# Designing a minibinder against a Magnetospirillum CULT domain

How can a small protein grip a site that mixes exposed backbone, greasy side chains and charge? On this CULT domain-containing protein from Magnetospirillum, a strand running from His46 to Phe49 offers hydrogen-bonding groups beside a nonpolar patch of Phe49, Pro51 and Ile55. A nearby loop presents the aromatic Phe77 and Trp79 and the charged Lys81. A binder must cover the nonpolar surface without leaving polar groups buried and unpaired.

Target sequence: MPLDAGGQNSTQMVLAPGASIFRCRQCGQTISRHDWLLPMGGDHEHVVFNPAGMIFCVWCFSLAQGLRLIGAPSGEFSWFKGYDWTIALCGQCGSHLGWHYEGGSQPRTFFGLIKDRLAEGPAD

Starting binder, 76 residues: MKLTKKEKRILKIAKKYEKILLKRLKENKDIKDITSEEIKYRDPLTKRIDSIEVRVKYRINDKPYKTVYFLVNIKN

Modelled complex:
Amino acid sequence: MPLDAGGQNSTQMVLAPGASIFRCRQCGQTISRHDWLLPMGGDHEHVVFNPAGMIFCVWCFSLAQGLRLIGAPSGEFSWFKGYDWTIALCGQCGSHLGWHYEGGSQPRTFFGLIKDRLAEGPAD
Amino acid sequence: MKLTKKEKRILKIAKKYEKILLKRLKENKDIKDITSEEIKYRDPLTKRIDSIEVRVKYRINDKPYKTVYFLVNIKN
Repeated sequence: MPLDAGGQNSTQMVLAPGASIFRCRQCGQTISRHDWLLPMGGDHEHVVFNPAGMIFCVWCFSLAQGLRLIGAPSGEFSWFKGYDWTIALCGQCGSHLGWHYEGGSQPRTFFGLIKDRLAEGPAD
Repeated sequence: MKLTKKEKRILKIAKKYEKILLKRLKENKDIKDITSEEIKYRDPLTKRIDSIEVRVKYRINDKPYKTVYFLVNIKN
């Protein structure tokens, strides 16, 4: 037999290049990770509409960092039944990246982050 | 069964923002096949509406369908 071409050698080129973390798109602050994506209601992606007429593509995460949470939780117009939201800004540059949700169950808390305000890239 | 003031307000808010959302979607020429659905959530004991979810299904050109939604609940 000729030498083993090794599906692993070829499959190394198929492995996803280093997309494992999410950073603030404006400033590069480390915010979350791909393996922290959370399928709320069976899907991590929720396209939602707010009273100001904006449409957001929100990705849910179990964990996040580098954020600054603003004010007290509110249930008003919450997209996730049973959860109250707090505005989440990038802790470095102040870009509005999404919301922290709390007061619910399974899970008790999570983050809903605006997909197009994050940049996905390799872990350092 | 006569609607309470809270139920009337929830319904009014849901209809208002459904209209705005539908208008916003129709303004984009690439968005097609728009349909809208209201889901009323009720307290199982009182049967009163405590929230309304509005879901609007649409597609961008020939791409798979997407849903955009919002939830109207009035809690102080």

All structures and binding outcomes here are computational estimates, and none has been measured.

The binder's first helix lies against the nonpolar patch and Phe77, while its third strand pairs with the target's strand. Substitutions always refer to the binder, and each variant is compared with the parent sequence, meaning the best design up to that point.

## The first helix and the paired strand

I13F+I20L+L21Q+Y69A ranks far worse, and no reliable complex is predicted. In the parent, the three helix residues cover the target's Phe77, Phe49 and Ile55. Binder Tyr69 hydrogen-bonds to the target's His46 and Trp79 backbone, rests against His46, Val48 and Trp79, and pairs its own backbone with Val47 and Phe49. Alanine could keep the pairing but would lose everything the ring supplies, one plausible cause among four changes.

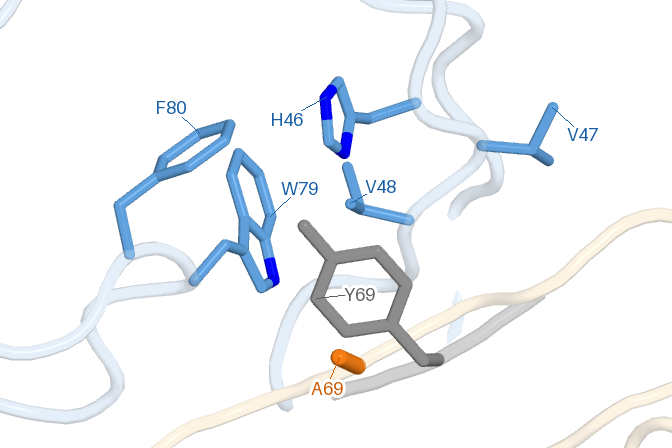
Y69A near target His46, Val48 and Trp79, with the old side chain in gray, the new one in orange and target residues in blue. Dashes in these pictures mark polar contacts in a single prediction; the text follows the consensus of the predictions, so the two can differ.

I20L+L21Q+R24Q gives a large predicted loss. Binder Leu20 only grazes the target's Pro51, where isoleucine lay on Phe49, and Gln21 keeps Phe49 but gives up Ile55. The hydrogen bond from binder position 24 moves from the target's Gly53 backbone to that of Ala52. The third strand gains some contacts, but these apparently cannot offset a looser, more polar helix face.

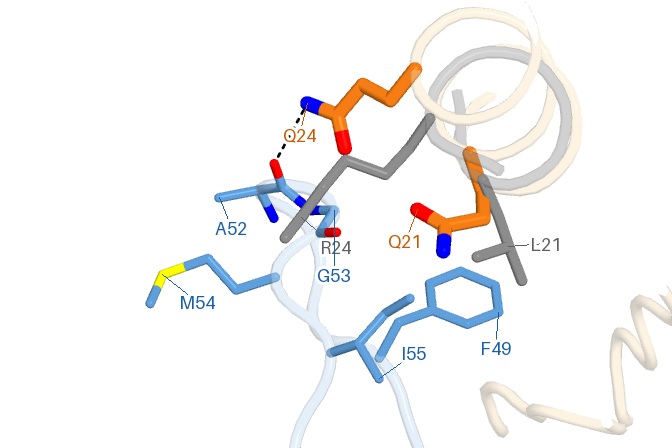
L21Q and R24Q beside target Phe49, Ala52, Gly53 and Ile55.

Y17F+L21V+Y41H+L71T is predicted to bind much more weakly, and its placement is uncertain. Binder Tyr17, which spans the target's Phe49, Pro51 and Phe77, loses its hydroxyl, while valine shortens the reach of position 21 toward Ile55. Both remaining substitutions alter residues that lean on the target's Lys81, so the blame cannot be localized.

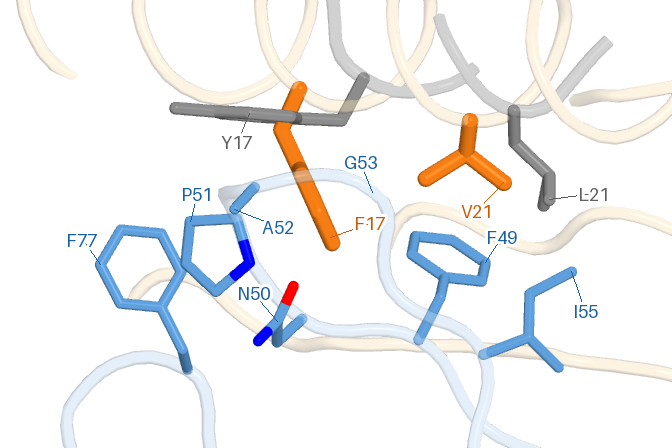
Y17F and L21V with target Phe49, Pro51, Ile55 and Phe77.

L25A+Y69P+F70I also ranks far worse, with no dependable pose. Binder Leu25 hardly reaches the target's Ile55, but Phe70 sits on Phe49 and Tyr69 forms the strand pairing. Proline has no backbone NH to donate and fits poorly in a strand, so it probably disrupts that pairing as well as removing the ring.

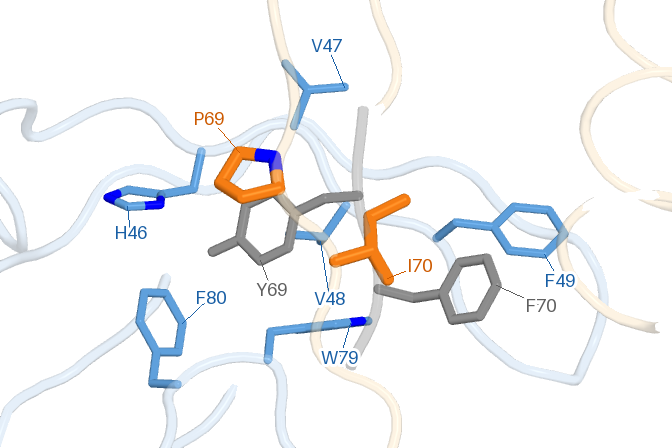
Y69P and F70I laid onto the parent's pose near target Val47, Phe49 and Trp79.

## Around Lys81 and Phe49

Y17F+D50G+S51Q brings a large predicted loss and no convincing complex. Glycine removes the salt bridge from binder Asp50 to the target's Lys81 and may loosen the second strand, while binder Ser51 only brushes that lysine. Y17F appears again, although the parent's contacts show no hydrogen bond to the target that would explain a need for the hydroxyl.

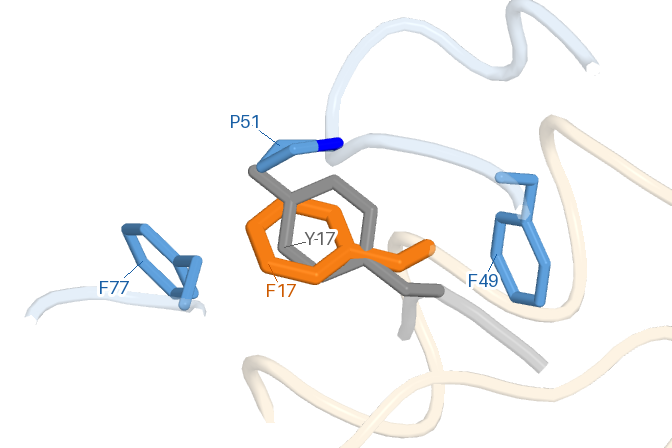
Y17F among target Phe49, Pro51 and Phe77.

I20M+K32S+Y41H ranks better and becomes the parent sequence. Binder Met20 still lies on the target's Phe49, His41 still meets Lys81, and position 32 has no stable target contact before or after. Flexible methionine may fit the aromatic ring more comfortably than branched isoleucine. However, binder Tyr17 loses its contact with Phe49, and the contacts do not clearly explain the gain.

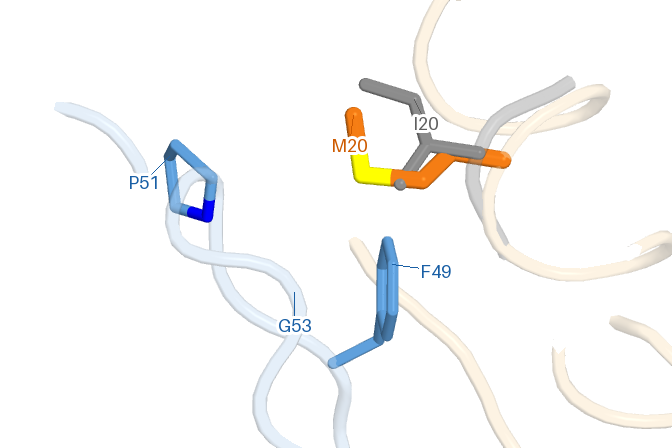
I20M beside target Phe49, Pro51 and Gly53.

L21Q+Y58R+K66A+F70L is predicted to bind far more weakly, without a trustworthy pose. Binder Leu21 and Phe70 both cover the target's Phe49 in the parent, and here one turns polar while the other loses its ring. Alanine also removes binder Lys66's salt bridge to the target's Glu45. Binder Tyr58 makes only glancing contact with target Val47.

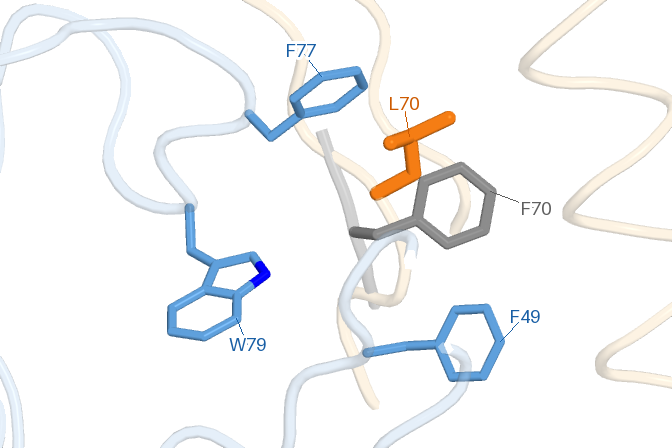
F70L laid onto the parent's pose near target Phe49, Phe77 and Trp79.

## The third strand and the Trp79 loop

M20F+V68I+N73H ranks far worse, and the model cannot place it with confidence. Binder Met20, on the target's Phe49, and Val68, on Val47 and Val48, both grow bulkier and may crowd the interface. Histidine also replaces binder Asn73, whose small amide hydrogen-bonds to the target's Ser78 backbone.

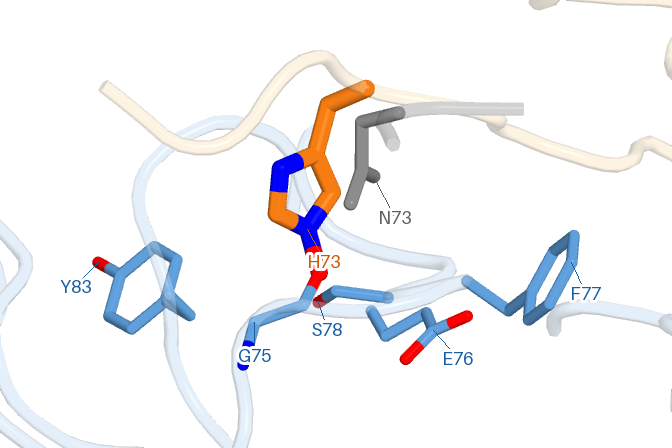
N73H beside target Gly75, Phe77 and Ser78.

L21Y+S51V+N73H yields another large predicted loss with no reliable pose. Tyrosine may be too big for the place binder Leu21 occupies over the target's Phe49 and Ile55, and position 51 has little contact to lose. The recurrence of N73H casts suspicion on it without isolating its effect.

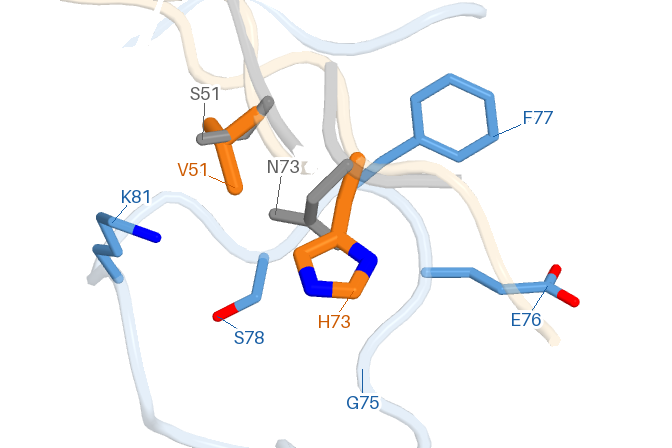
N73H and S51V laid onto the parent's pose near target Ser78 and Lys81.

For L21E+F70I+L71M+N73E, predicted binding is much weaker and the complex is poorly defined. Glutamate at binder position 21 would put a charge on the nonpolar patch, and at 73 it cannot donate a hydrogen bond as asparagine can. The binder also loses Phe70's ring on target Phe49 and reshapes Leu71's contact with Ser78, Trp79 and Lys81.

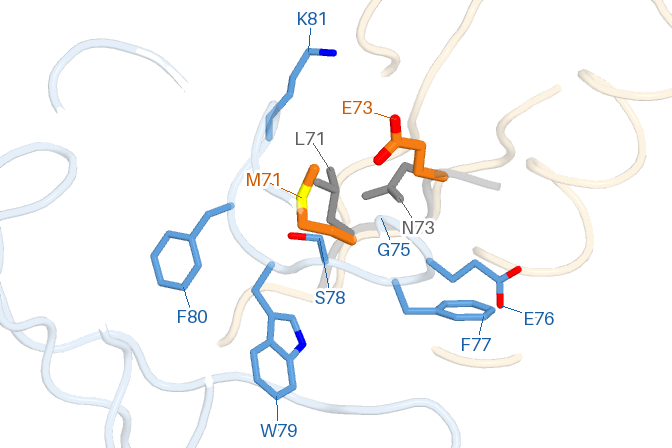
L71M and N73E laid onto the parent's pose near target Ser78, Trp79 and Lys81.

L71I gives a predicted gain and is carried forward, and as a lone substitution it earns the credit. Binder Leu71 touches the target's Ser78, Trp79 and Lys81, whereas Ile71 touches only Trp79, so broader contact is not necessarily better. Isoleucine branches at its beta carbon and favors strand geometry, which may steady a nonpolar side chain against the indole ring.

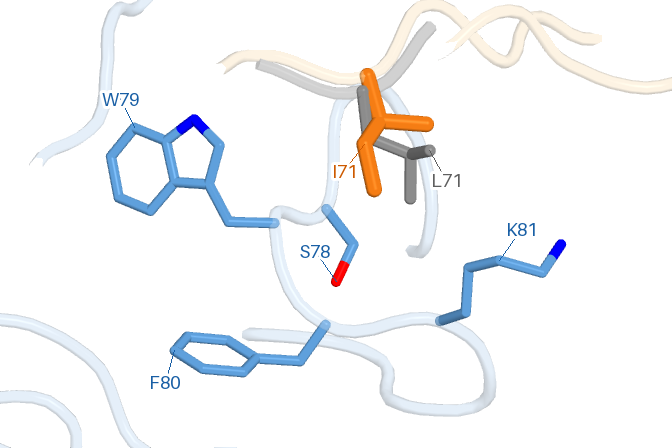
L71I with target Ser78, Trp79 and Lys81.

H41E+I71M+V72W ranks far worse and lacks a credible pose. Methionine gives up the branching at binder position 71, and tryptophan may overfill the spot where binder Val72 meets the target's Phe77. Glu41 could in principle pair with the target's Lys81, but any such benefit is hidden in this combination.

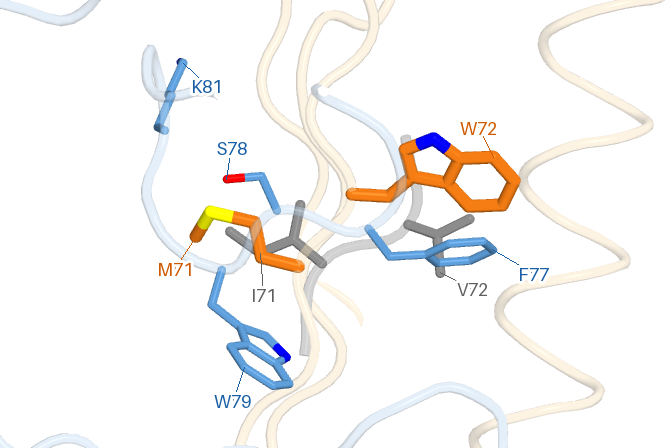
I71M and V72W near target Phe77, Ser78 and Trp79.

## The helix near Gly53 and the binder's tail

Y17I+R24K+Y69L is predicted to bind far more weakly, with no secure placement. Two binder rings disappear: Tyr17 from the target's Pro51 and Phe77, and Tyr69 from His46, Val48 and Trp79. Leucine cannot make tyrosine's side-chain hydrogen bonds. Lysine is a milder change, since it could still donate to the target's Gly53 backbone as binder Arg24 does.

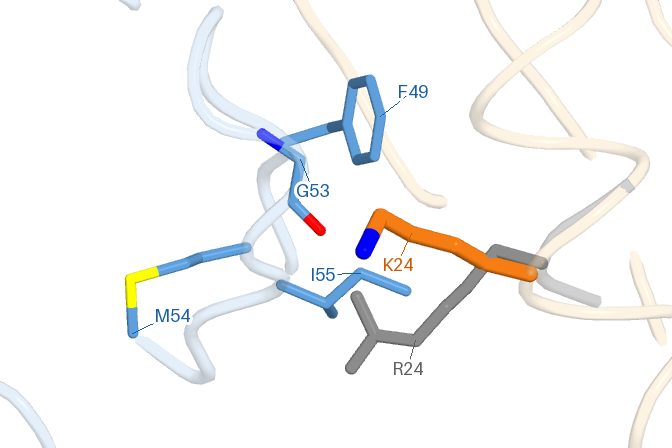
R24K laid onto the parent's pose near target Gly53 and Ile55.

R24K+K40I+I60E+I74S ranks better and is the new parent sequence, so lysine at 24 is unlikely to explain the preceding loss by itself. Binder Lys24 keeps arginine's hydrogen bond to the target's Gly53 backbone and its contact with Ile55, and now also lies against Gly53. Positions 40 and 60 stay clear of the target, while Ser74 gives up a marginal contact with target Glu76 and Phe77.

Elsewhere, binder Tyr17 regains target Phe49, Val68 reaches Ile55 and Lys75 meets Gly75, although Asn73 loses a hydrogen bond to the Phe77 backbone. A snugger overall fit is plausible, but no single substitution can claim it.

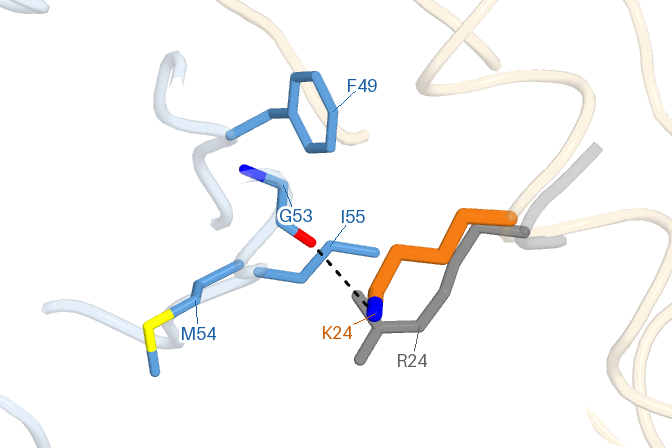
R24K with target Phe49, Gly53 and Ile55.

L25F+I71H+K75I produces a predicted loss. Binder Phe25 engages the target's Ile55 more fully than leucine does, and Asn73 gains a hydrogen bond to the Ser78 backbone, but the newly acquired packing of Tyr17, Lys24 and Val68 disappears. His71 still touches target Trp79, though with a more polar side chain. Ile75 keeps target Gly75 but forfeits lysine's salt bridge to Asp84, which may contribute.

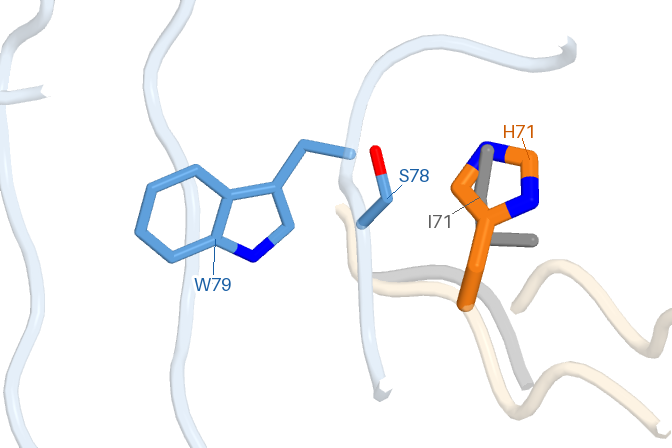
I71H beside target Ser78 and Trp79.

## The surfaces facing Phe49 and Trp79

I13W+V68Y+F70W+N76A ranks far worse, and no pose is dependable. Larger rings replace binder Ile13 on the target's Phe77, Phe70 on Phe49, and Val68 amid Val47, Val48, Phe49 and Ile55, probably overfilling the interface. Alanine also removes the amide of binder Asn76, which hydrogen-bonds to the Phe77 backbone.

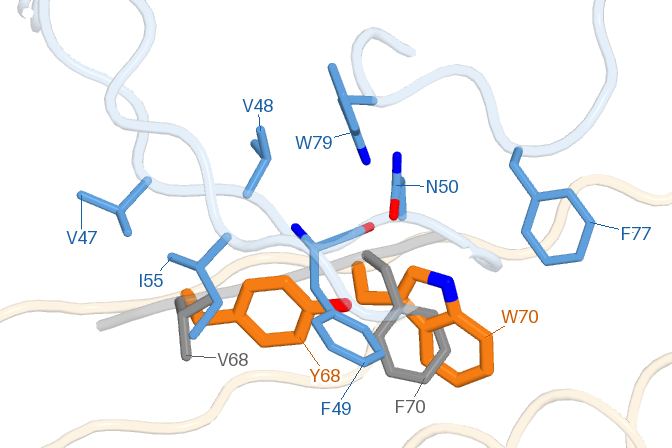
V68Y and F70W laid onto the parent's pose near target Val47, Phe49 and Ile55.

M20R+P44K+N61G+I71V ranks about level with the parent sequence, which is retained. Binder Arg20 still lies on the target's Phe49, perhaps because it shares methionine's long, flexible stem. Val71 keeps both the beta branch and the contact with target Trp79. Binder loop positions 44 and 61 make no lasting target contact in either design.

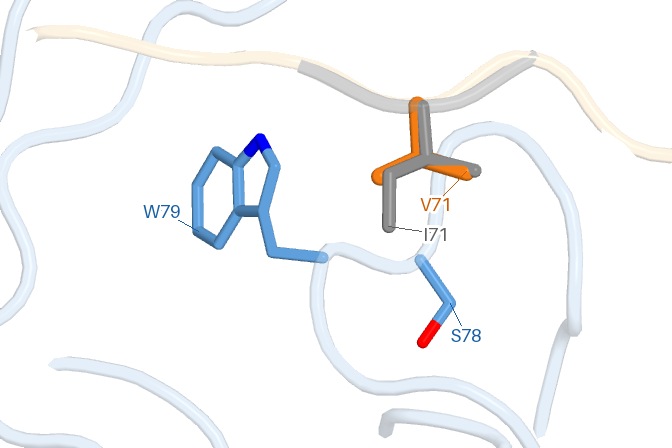
I71V beside target Ser78 and Trp79.

V68T+Y69M+F70V+N73F gives a large predicted loss and no reliable complex. Threonine brings a hydroxyl into binder Val68's nonpolar surroundings, and positions 69 and 70 lose their rings against the target's Trp79 and Phe49. Phenylalanine cannot replace the hydrogen bond that binder Asn73 now makes to the target's Gly75 backbone.

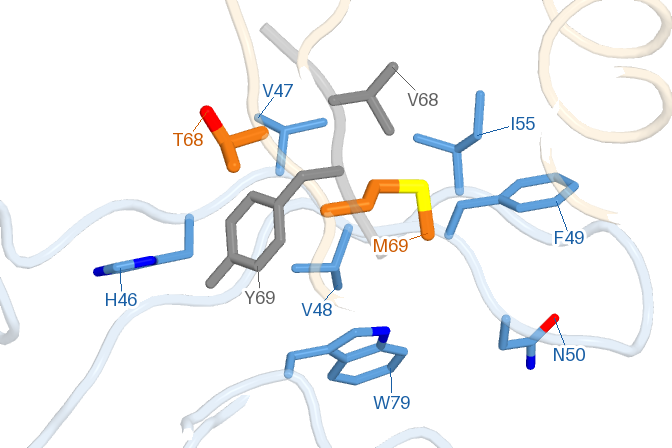
Y69M and V68T laid onto the parent's pose near target His46, Val48, Ile55 and Trp79.

## What the target asks of a binder

The best design carries I20M+R24K+K32S+K40I+Y41H+I60E+L71I+I74S. It ranks far better than the starting binder, and its interface is predicted with confidence.

Best sequence: MKLTKKEKRILKIAKKYEKMLLKKLKENKDISDITSEEIIHRDPLTKRIDSIEVRVKYRENDKPYKTVYFIVNSKN

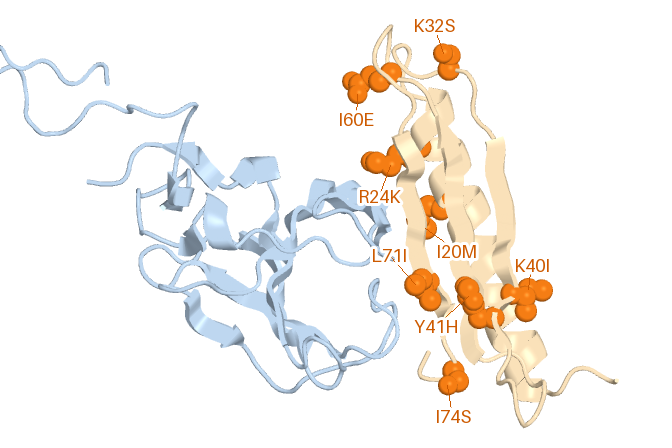
The final complex, with the target in pale blue, the binder in pale orange and side chains that differ from the start as orange spheres.

The predictions favor a binder strand paired with the target's Val47 and Phe49. Along it, they favor a compact nonpolar Val68, a Tyr69 that both packs and hydrogen-bonds near target His46 and Trp79, and Phe70 on Phe49. At binder position 71, a nonpolar, beta-branched side chain suits Trp79, with isoleucine the one substitution supported in isolation.

On the helix, the predictions favor Ile13 and Tyr17 against the target's Phe77, Leu21 across Phe49 and Ile55, a long, flexible side chain at 20, and lysine or arginine at 24 donating to the Gly53 backbone. Around the rim, binder Asp50 and Lys75 pair with the target's Lys81 and Asp84, while Asn73 and Asn76 hydrogen-bond to the target loop's backbone.

The predictions disfavor polar or resized side chains at binder positions 21 and 68, replacement of the rings at 17, 69 and 70, and removal of the rim's polar partners. Because those changes always come in combination, these are warnings drawn from patterns, and the cost of each alone remains unknown.